The surface this binder covers on FMN reductase from Aliidongia dinghuensis joins a short helical stretch to neighbouring strands and loops. It offers a histidine, a patch of leucine and proline, an aspartate and several arginines. The binder is an antibody Fv.

Target sequence: MGLVPAAVTIITARHGALRNGLTATAVTSVSAEPPQLLICVNRQASAEPLIDGAGRFAVNILTPAHEDAARRFAQSKLSAEERFAGGWIDLPSGVPALADALAVFDCRVVQQSRLGTHSLFIGEVLEIATGAGEPLLYHAGRYRTLA

Starting binder: VH: EVQLQESGPSLVKPSQTLSLTCSVTGDDVKYGIWSWIRKFPGNKLEYMGYIAGEDQTVYHPSLKSRISITRDTSKNQYYLQLNSVTTEDTATYYCARLPLDYWGQGTSVTVSS VL: DIVLTQSPATLSVTPGDSVSLSCRASQSISDGLHWYQQKSHESPRLLIKYVSELMSGIPSRFSGSGSGTDFTLSINSVETEDFGMYFCQQTFGDHFTFGGGTKLEIK

Modelled complex:
């Protein structure tokens, strides 16, 4: 089941003075017009209440240069300040974004559902920023790069 | 259906502490963002603050030295404590679950000697 | 603090009139501007989030527009249930603020 490689992302959000994020690989395109995507977030993740409260989030597509960031945002014990160590800017909305990401999708929540331990958010993509490089992948329990 | 209900005293003397309870049914205070908002005489609204996951709190700067928002997940309640009140704290106090737009009915609190 | 200034303070209209309510921010707040309605003896109700996104169950006669520092709530053909207070609110800053409100009243 871990045989399908996946692009590694960091989902970020801000609600007032609070900001946080989480590393995720379960990001799925839902619609091309309007452009929409689906994220699935554990309700215990520190970022979940910020996405819920703000109705906004960003999906940051990572490159291999961002493996350390992916590891930080996957660690439940780190503070938000420790997670956002270097390389982050604010989008015009105030949502954190990775300055040199492969791509950033700036999203507005248009639908949400709570399914047991997880929240599902459908986001309409308001803006896309693109950078250079190749994607960071996750496969068989390991971070990988395209060969 | 989510319902919120404020409870607490309607009259508090100056310099005392105002303590309010928000009782929640139909949702779990452990998750999401839970807010206190007040409306002054003259229809001015103030967003007092909120509590989020892992008991992180954000307070209006003018209240920061005297406000506390806490919760008790076993009772499904969250609380407002406002220390050292003055007559300027006379207001209707609302608990709210935003942006889902769930509000309590509001409770009127008068600060008077 | 980000200050929101609403005008006019009071707007007296006849049902069927179309009206616009103004909210001006002391600095750019991007699209972090929301509109609430509060009728007498009721709790506030969210009408519009993020400038122009109409909340579920809100009649289509309500609309929002604006950018930067200047925002407008429009009501096309006011109905009797629309009278009450209207507040703008921003969620761009580290702490949130409300405007002073506009009272919409029957003339």
């Amino acid at each position: 089941m871990g045989l399908v490689p996946a692009a590694v992302t960091i989902i970020t959000a801000r609600h007032g003075a609070l900001r946080n994020g989480l590393t995720a690989t379960a990001v799925t395109s839902v619609s091309a017009e309007p452009p929409q995507l689906l994220i699935c977030v554990n309700r215990q993740a520190s970022a979940e209440p910020l996405i819920d409260g703000a109705g906004r989030f960003a999906v940051n597509i990572l490159t291999p240069a961002h493996e350390d960031a992916a590891r930080r945002f996957a660690q439940s014990k780190l503070s938000a300040e420790e997670r956002f160590a270097g390389g982050w800017i604010d989008l015009p909305s105030g949502v954190p974004a990775l300055a040199d990401a492969l791509a950033v999708f700036d999203c507005r929540v248009v639908q949400q559902s709570r399914l047991g331990t997880h929240s599902l958010f459908i986001g309409e993509v308001l803006e896309i920023a693109t950078g250079a490089g190749e994607p960071l992948l996750y496969h068989a329990g390991r971070y990988r790069t395209l060969a | 259906e989510v319902q919120l209900q404020e409870s607490g005293p309607s009259l508090v003397k100056p310099s005392q502490t105002l303590s309010l309870t928000c009782s929640v049914t139909g949702d779990d205070v452990k998750y999401g963002i839970w807010s206190w908002i007040r409306k002054f005489p003259g229809n001015k609204l103030e967003y007092m603050g909120y509590i989020a996951g892992e008991d992180q709190t954000v307070y209006h700067p003018s209240l920061k030295s005297r406000i506390s928002i806490t919760r008790d997940t076993s009772k499904n309640q969250y609380y407002l404590q406002l220390n050292s009140v003055t007559t300027e704290d006379t207001a209707t106090y609302y608990c709210a679950r935003l942006p889902l737009d769930y509000w309590g009915q509001g409770t009127s609190v008068t600060v008077s000697s | 603090d980000i200050v929101l200034t609403q005008s006019p303070a009071t707007l007296s209209v006849t049902p069927g009139d179309s009206v616009s309510l103004s909210c001006r921010a002391s600095q750019s707040i991007s699209d972090g501007l929301h509109w609430y309605q509060q009728k007498s003896h009721e709790s506030p109700r969210l009408l519009i989030k993020y400038v122009s996104e109409l909340m579920s169950g809100i009649p289509s006669r309500f609309s929002g527009s604006g950018s930067g520092t200047d925002f407008t709530l429009s009501i096309n053909s006011v109905e009797t249930e629309d009278f009450g207070m209207y507040f703008c609110q921003q969620t761009f800053g580290d702490h949130f603020t409300f405007g002073g409100g506009t009272k919409l009243e029957i003339k």

All structures and outcomes here are computed, and none is measured. Numbering runs sequentially along each chain. Binder residues carry VH or VL, and unprefixed residues belong to the target. Each variant is made from and compared with the current lead, initially the starting binder.

With VH I33L + VL G93D, would the binder hold the target more firmly?

Prediction: No, far less firmly. VH L33 keeps the contacts with H15 and P49 and adds L50, while VL D93 only grazes G16. Its CDR-L3 neighbours, VL F92 and VL D94, lose their backbone hydrogen bonds to R14 and A17. Disturbing this loop may be the cause, but neither mutation is tested alone.

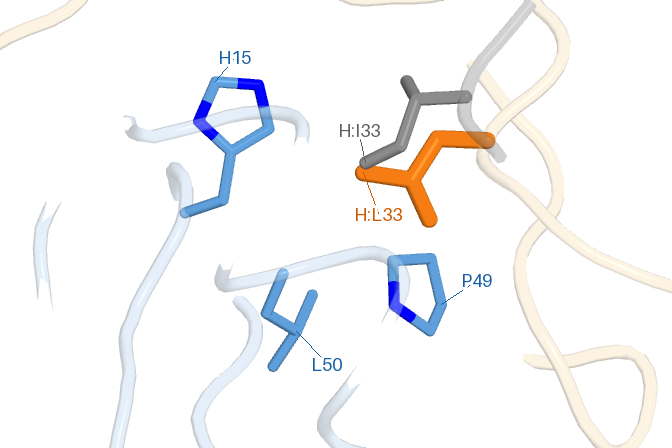
VH I33L beside H15, P49 and L50, with the old side chain gray, the new one orange and target residues blue. Each close-up shows one of several predicted models, with close polar atoms joined by dashes; a bond that most other predictions lack is treated as absent in the text.

If you try VH L98D, what outcome for binding would you anticipate?

Prediction: An improvement. The CDR-H3 leucine merely brushes G53, whereas aspartate rests against H15 and hydrogen-bonds to it. This polar partner seems to outweigh the loss of the VH Y50 bond to the H15 side chain and the VH R97 salt bridge with D52. The variant becomes the current lead.

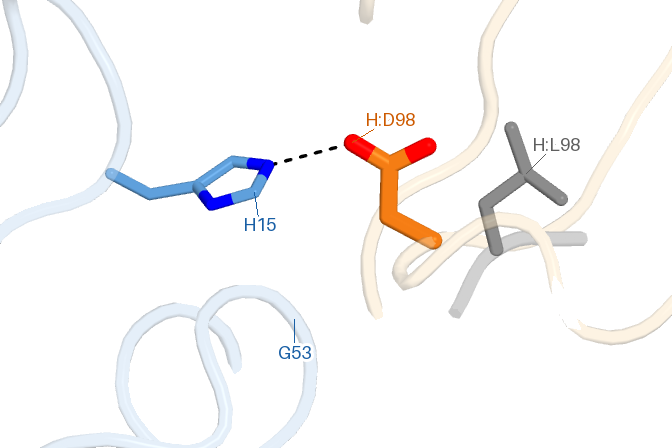
VH L98D with target H15 and G53.

Does VH R97D strengthen the binder's hold?

Prediction: No, binding gets weaker. The arginine sits near the like-charged R114, so replacing it might seem helpful. Yet aspartate finds no steady partner, VH I33 loses L50, and VL F92 loses its bond to R14. The local contacts do not explain the decline.

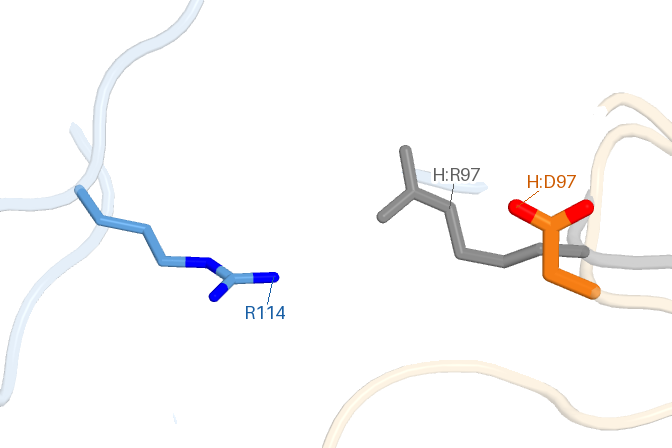
VH R97D with target R114.

Does VL F96P cost us anything in binding?

Prediction: Yes, binding weakens. The CDR-L3 phenylalanine lies against H15 and G16, while proline makes no lasting contact. The broad aromatic ring probably covers surface that proline cannot reach.

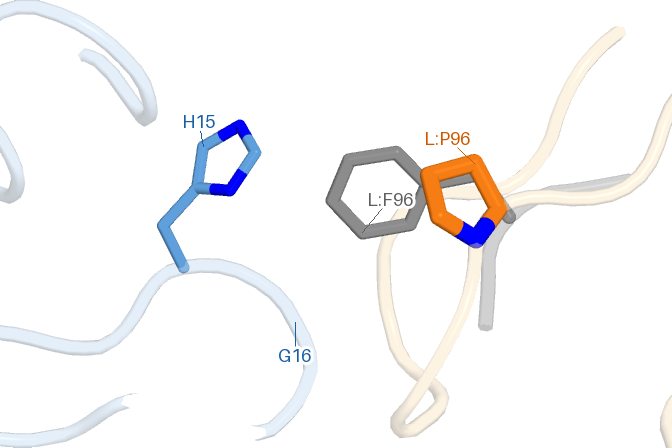
VL F96P with target H15 and G16.

Would VH D98E give the binder a firmer grip?

Prediction: No, about as firm as before. Glutamate keeps both the packing and the hydrogen bond with H15, suggesting that the carboxylate matters more than the side chain's length. The current lead retains aspartate.

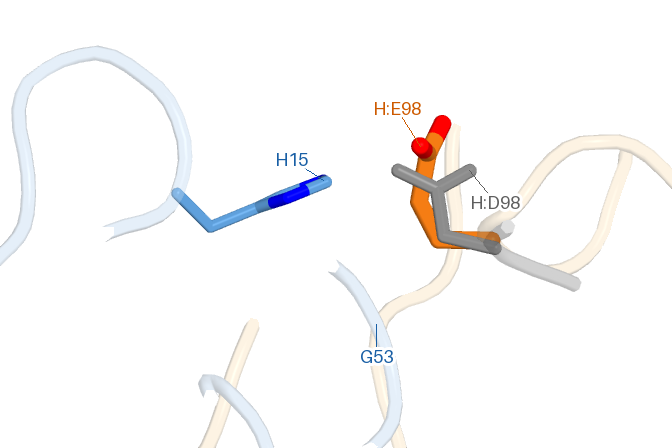
VH D98E with target H15 and G53.

What would you expect from VH G32H + VH A52V?

Prediction: Better binding. In CDR-H1, glycine only skims P49 and D52, but histidine hydrogen-bonds to D52. In CDR-H2, valine trades alanine's faint contact with L18 for nonpolar packing against P49. Either could help, and together they gain even though VH D27 loses its salt bridge with R114. Both mutations enter the current lead.

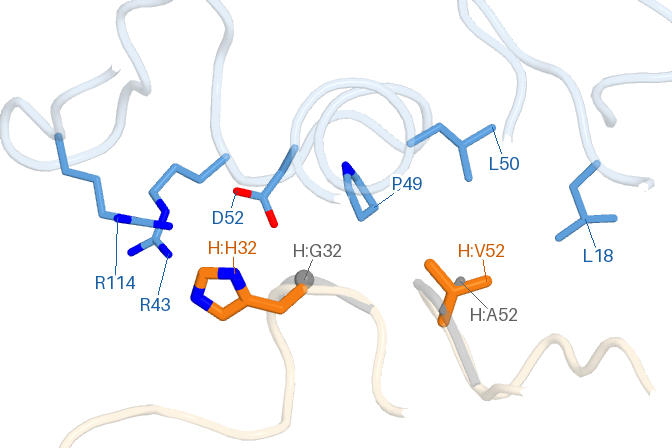
VH G32H + VH A52V among target L18, R43, P49, L50, D52 and R114.

Does VH Q56V tighten the hold on the target?

Prediction: No, binding stays roughly where it is. Both side chains lean on L18 from CDR-H2, so glutamine's amide appears unnecessary for this contact. The mutation is not kept.

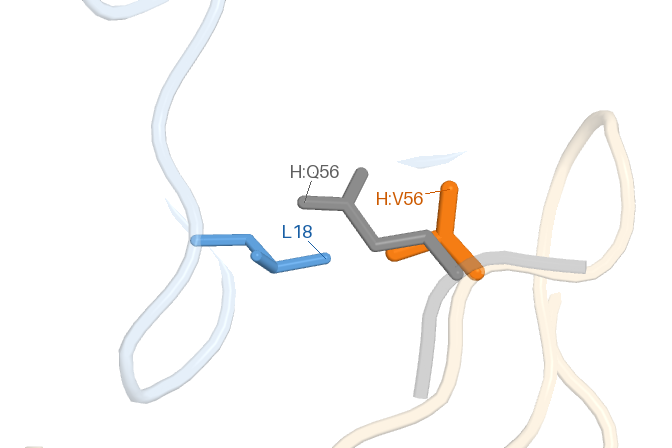
VH Q56V with target L18.

Is there a cost in binding to VL S52G?

Prediction: No cost; binding holds. The CDR-L2 serine hardly reaches R108, so little seems to be lost when glycine gives up that contact. The current lead is unchanged.

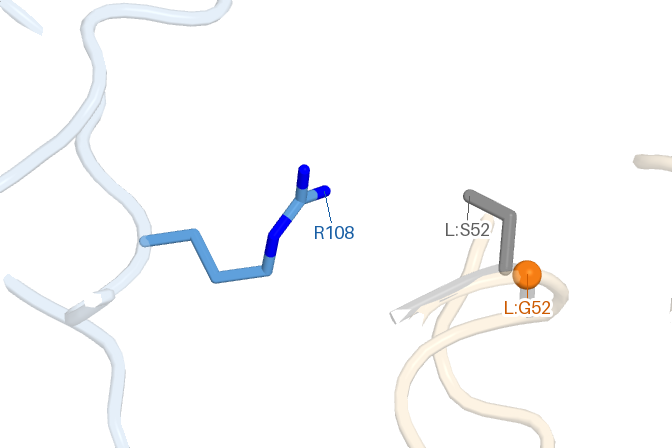
VL S52G with target R108.

With VL E53D, would the binder hold on more firmly?

Prediction: No, about as firmly. The shorter aspartate still lies against R108 but loses glutamate's salt bridge, which suggests that this CDR-L2 charge pair is dispensable. Glutamate stays.

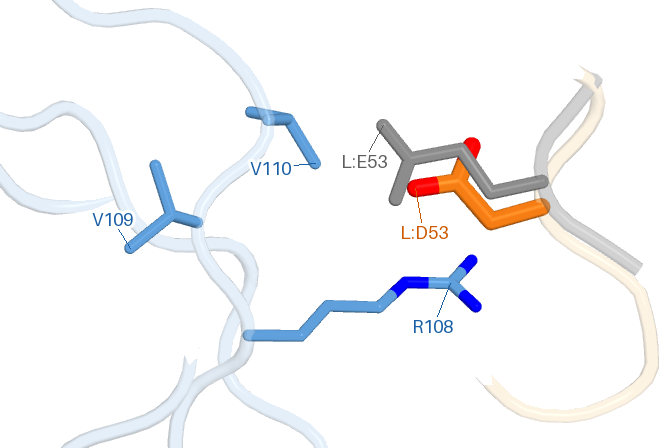
VL E53D with target R108, V109 and V110.

If you try VH I33T + VH V52S, what happens to binding?

Prediction: Essentially no change. Threonine keeps the H15 contact and exchanges packing against P49 and L50 for a hydrogen bond to the P49 backbone. Serine only brushes the patch where valine sits, and VH D27 regains its salt bridge with R114. Polar gains may balance nonpolar losses. The pair is set aside.

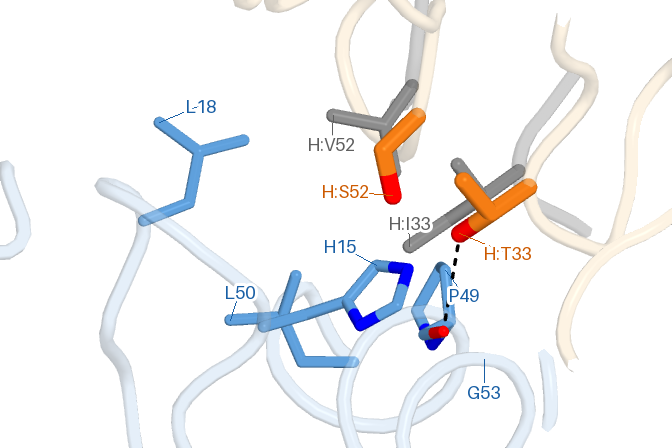
VH I33T + VH V52S among target H15, L18, P49, L50 and G53.

Does VL S30V strengthen binding?

Prediction: No, it stays about level. Serine in CDR-L1 grazes P92 and S93, and valine grazes only P92, so the position looks peripheral. VL Y50 also loses its packing against R56, without evident penalty. Serine remains.

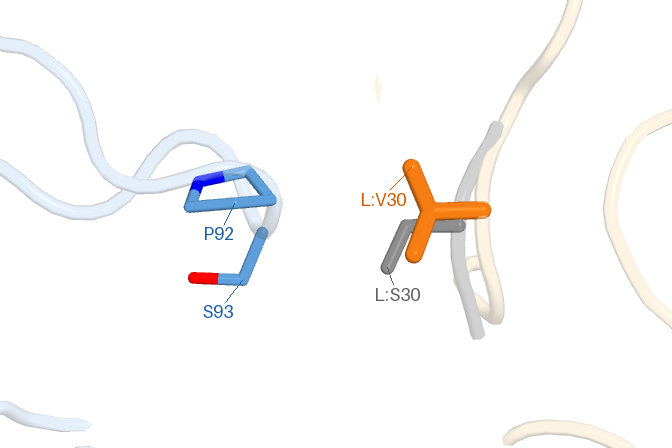
VL S30V with target P92 and S93.

Does VH D98E cost anything now that the current lead carries VH H32 and VH V52?

Prediction: No, binding holds. Glutamate again preserves the interactions with H15, and its added contact with G53 brings no clear benefit. Aspartate is retained.

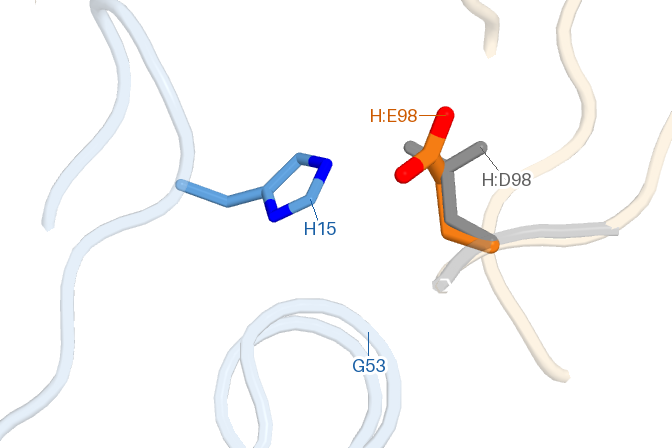
VH D98E beside target H15 and G53.

Would VH Y50R + VH D98W make for a firmer hold?

Prediction: No, a far weaker one. In the current lead, the tyrosine bonds to the H15 backbone and lies against H15 and L18, while the aspartate bonds to the H15 side chain. The variant cannot be placed reliably on the target, so its contacts are unknown. Replacing both partners of H15 plausibly disrupts the site, though the blame cannot be divided.

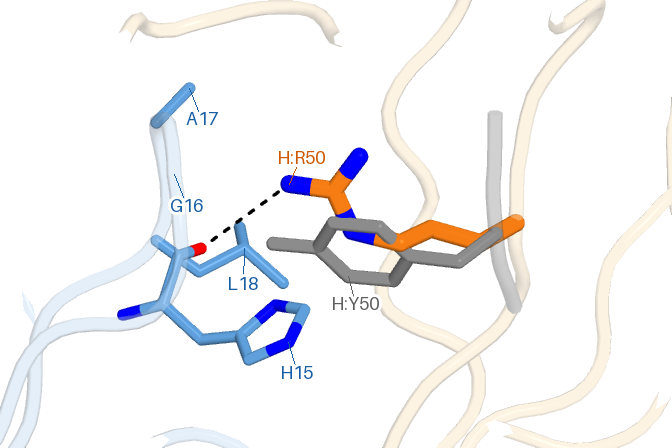
VH Y50R with target H15, G16, A17 and L18.

What outcome would you anticipate for VL G32N + VL G93S?

Prediction: Essentially no change. Asparagine adds a hydrogen bond from CDR-L1 to the S93 backbone, where glycine has no steady contact. VL S93 keeps a glancing contact with G16 but not R14. An extra hydrogen bond need not pay, perhaps because polar groups must give up water to form it. Neither mutation is kept.

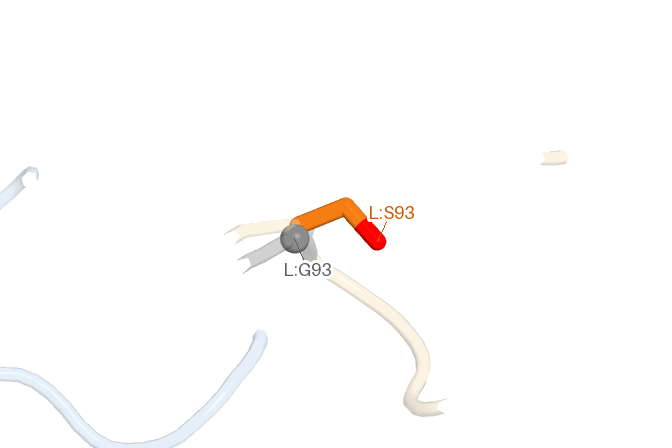
VL G93S, with no target residue close enough to be drawn.

Does VL G93Q + VL F96L strengthen the binder's grip?

Prediction: No, it weakens. Leucine only skims H15 and G16, which phenylalanine covers, and glutamine makes faint contacts with R14, G16 and D90. The VL F92 bond to R14 and the VL E53 salt bridge also disappear. Losing the ring fits the VL F96P result, although glutamine may contribute.

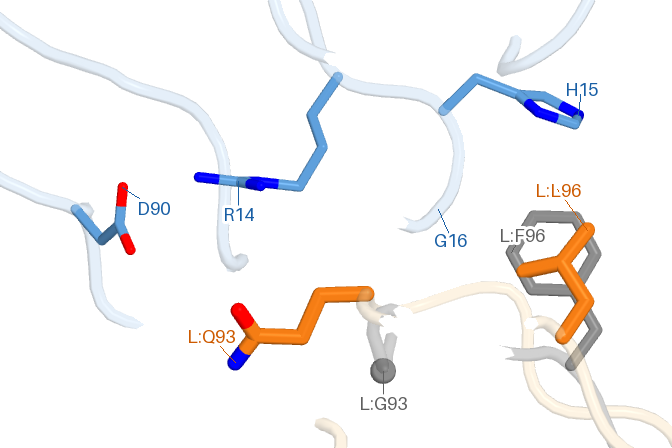
VL G93Q + VL F96L among target R14, H15, G16 and D90.

Do we give up any binding with VL E53D + VL F92Y?

Prediction: No, binding holds. Tyrosine preserves phenylalanine's backbone bond to R14 and its packing against S93. Salt bridges from VL E53 to R108 and VL D94 to R14 vanish, possibly offset by new hydrogen bonds from VL K49 to the V109 backbone and from the VL Y50 backbone to R108. The current lead stands.

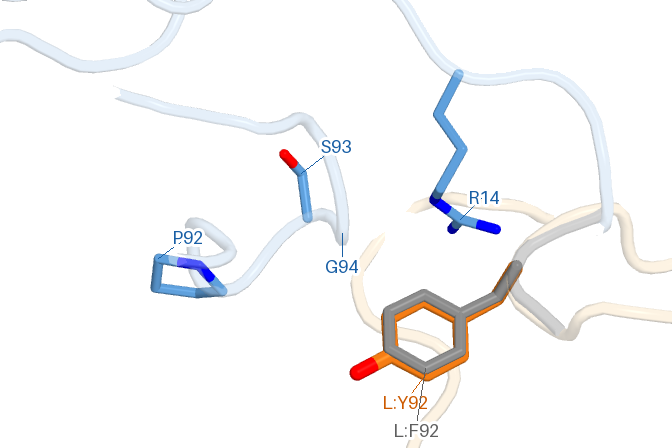
VL F92Y with target R14, P92, S93 and G94.

The best design overall carries VH G32H + VH A52V + VH L98D. It is predicted to bind far better than the starting binder, and its interface is modelled with confidence.

Final binder: VH: EVQLQESGPSLVKPSQTLSLTCSVTGDDVKYHIWSWIRKFPGNKLEYMGYIVGEDQTVYHPSLKSRISITRDTSKNQYYLQLNSVTTEDTATYYCARDPLDYWGQGTSVTVSS VL: DIVLTQSPATLSVTPGDSVSLSCRASQSISDGLHWYQQKSHESPRLLIKYVSELMSGIPSRFSGSGSGTDFTLSINSVETEDFGMYFCQQTFGDHFTFGGGTKLEIK

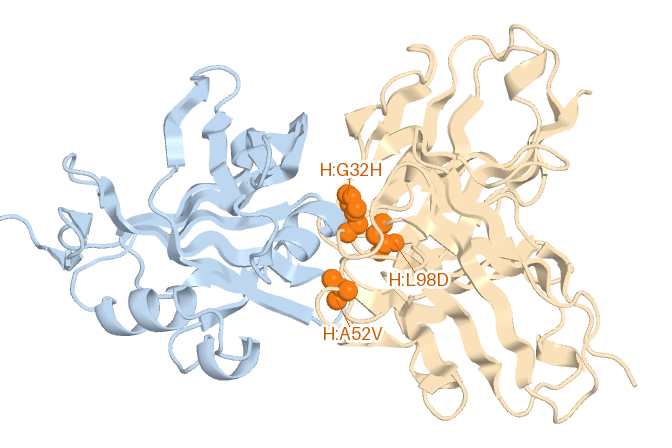
The whole final complex, with the target pale blue, the binder pale orange and side chains that differ from the start as orange spheres.

The predictions favor a binder that surrounds H15, with a carboxylate of either length at VH 98, an aromatic ring at VL 96, and VH Y50 bonding to the histidine's backbone. Along the helix, they favor VH H32 facing D52 together with VH V52 against P49, although a threonine and serine pair at VH 33 and VH 52 does about as well.

In CDR-L3, they favor keeping the backbone bonds of VL F92 and VL D94 to R14 and A17. A small residue at VL 93 looks safest, though that position changes only in paired mutations. VH 56, VL 30, VL 52 and VL 53 tolerate the replacements tried. What the predictions disfavor is removing the VL F96 ring, turning VH R97 into aspartate, or putting arginine and tryptophan together at VH 50 and VH 98.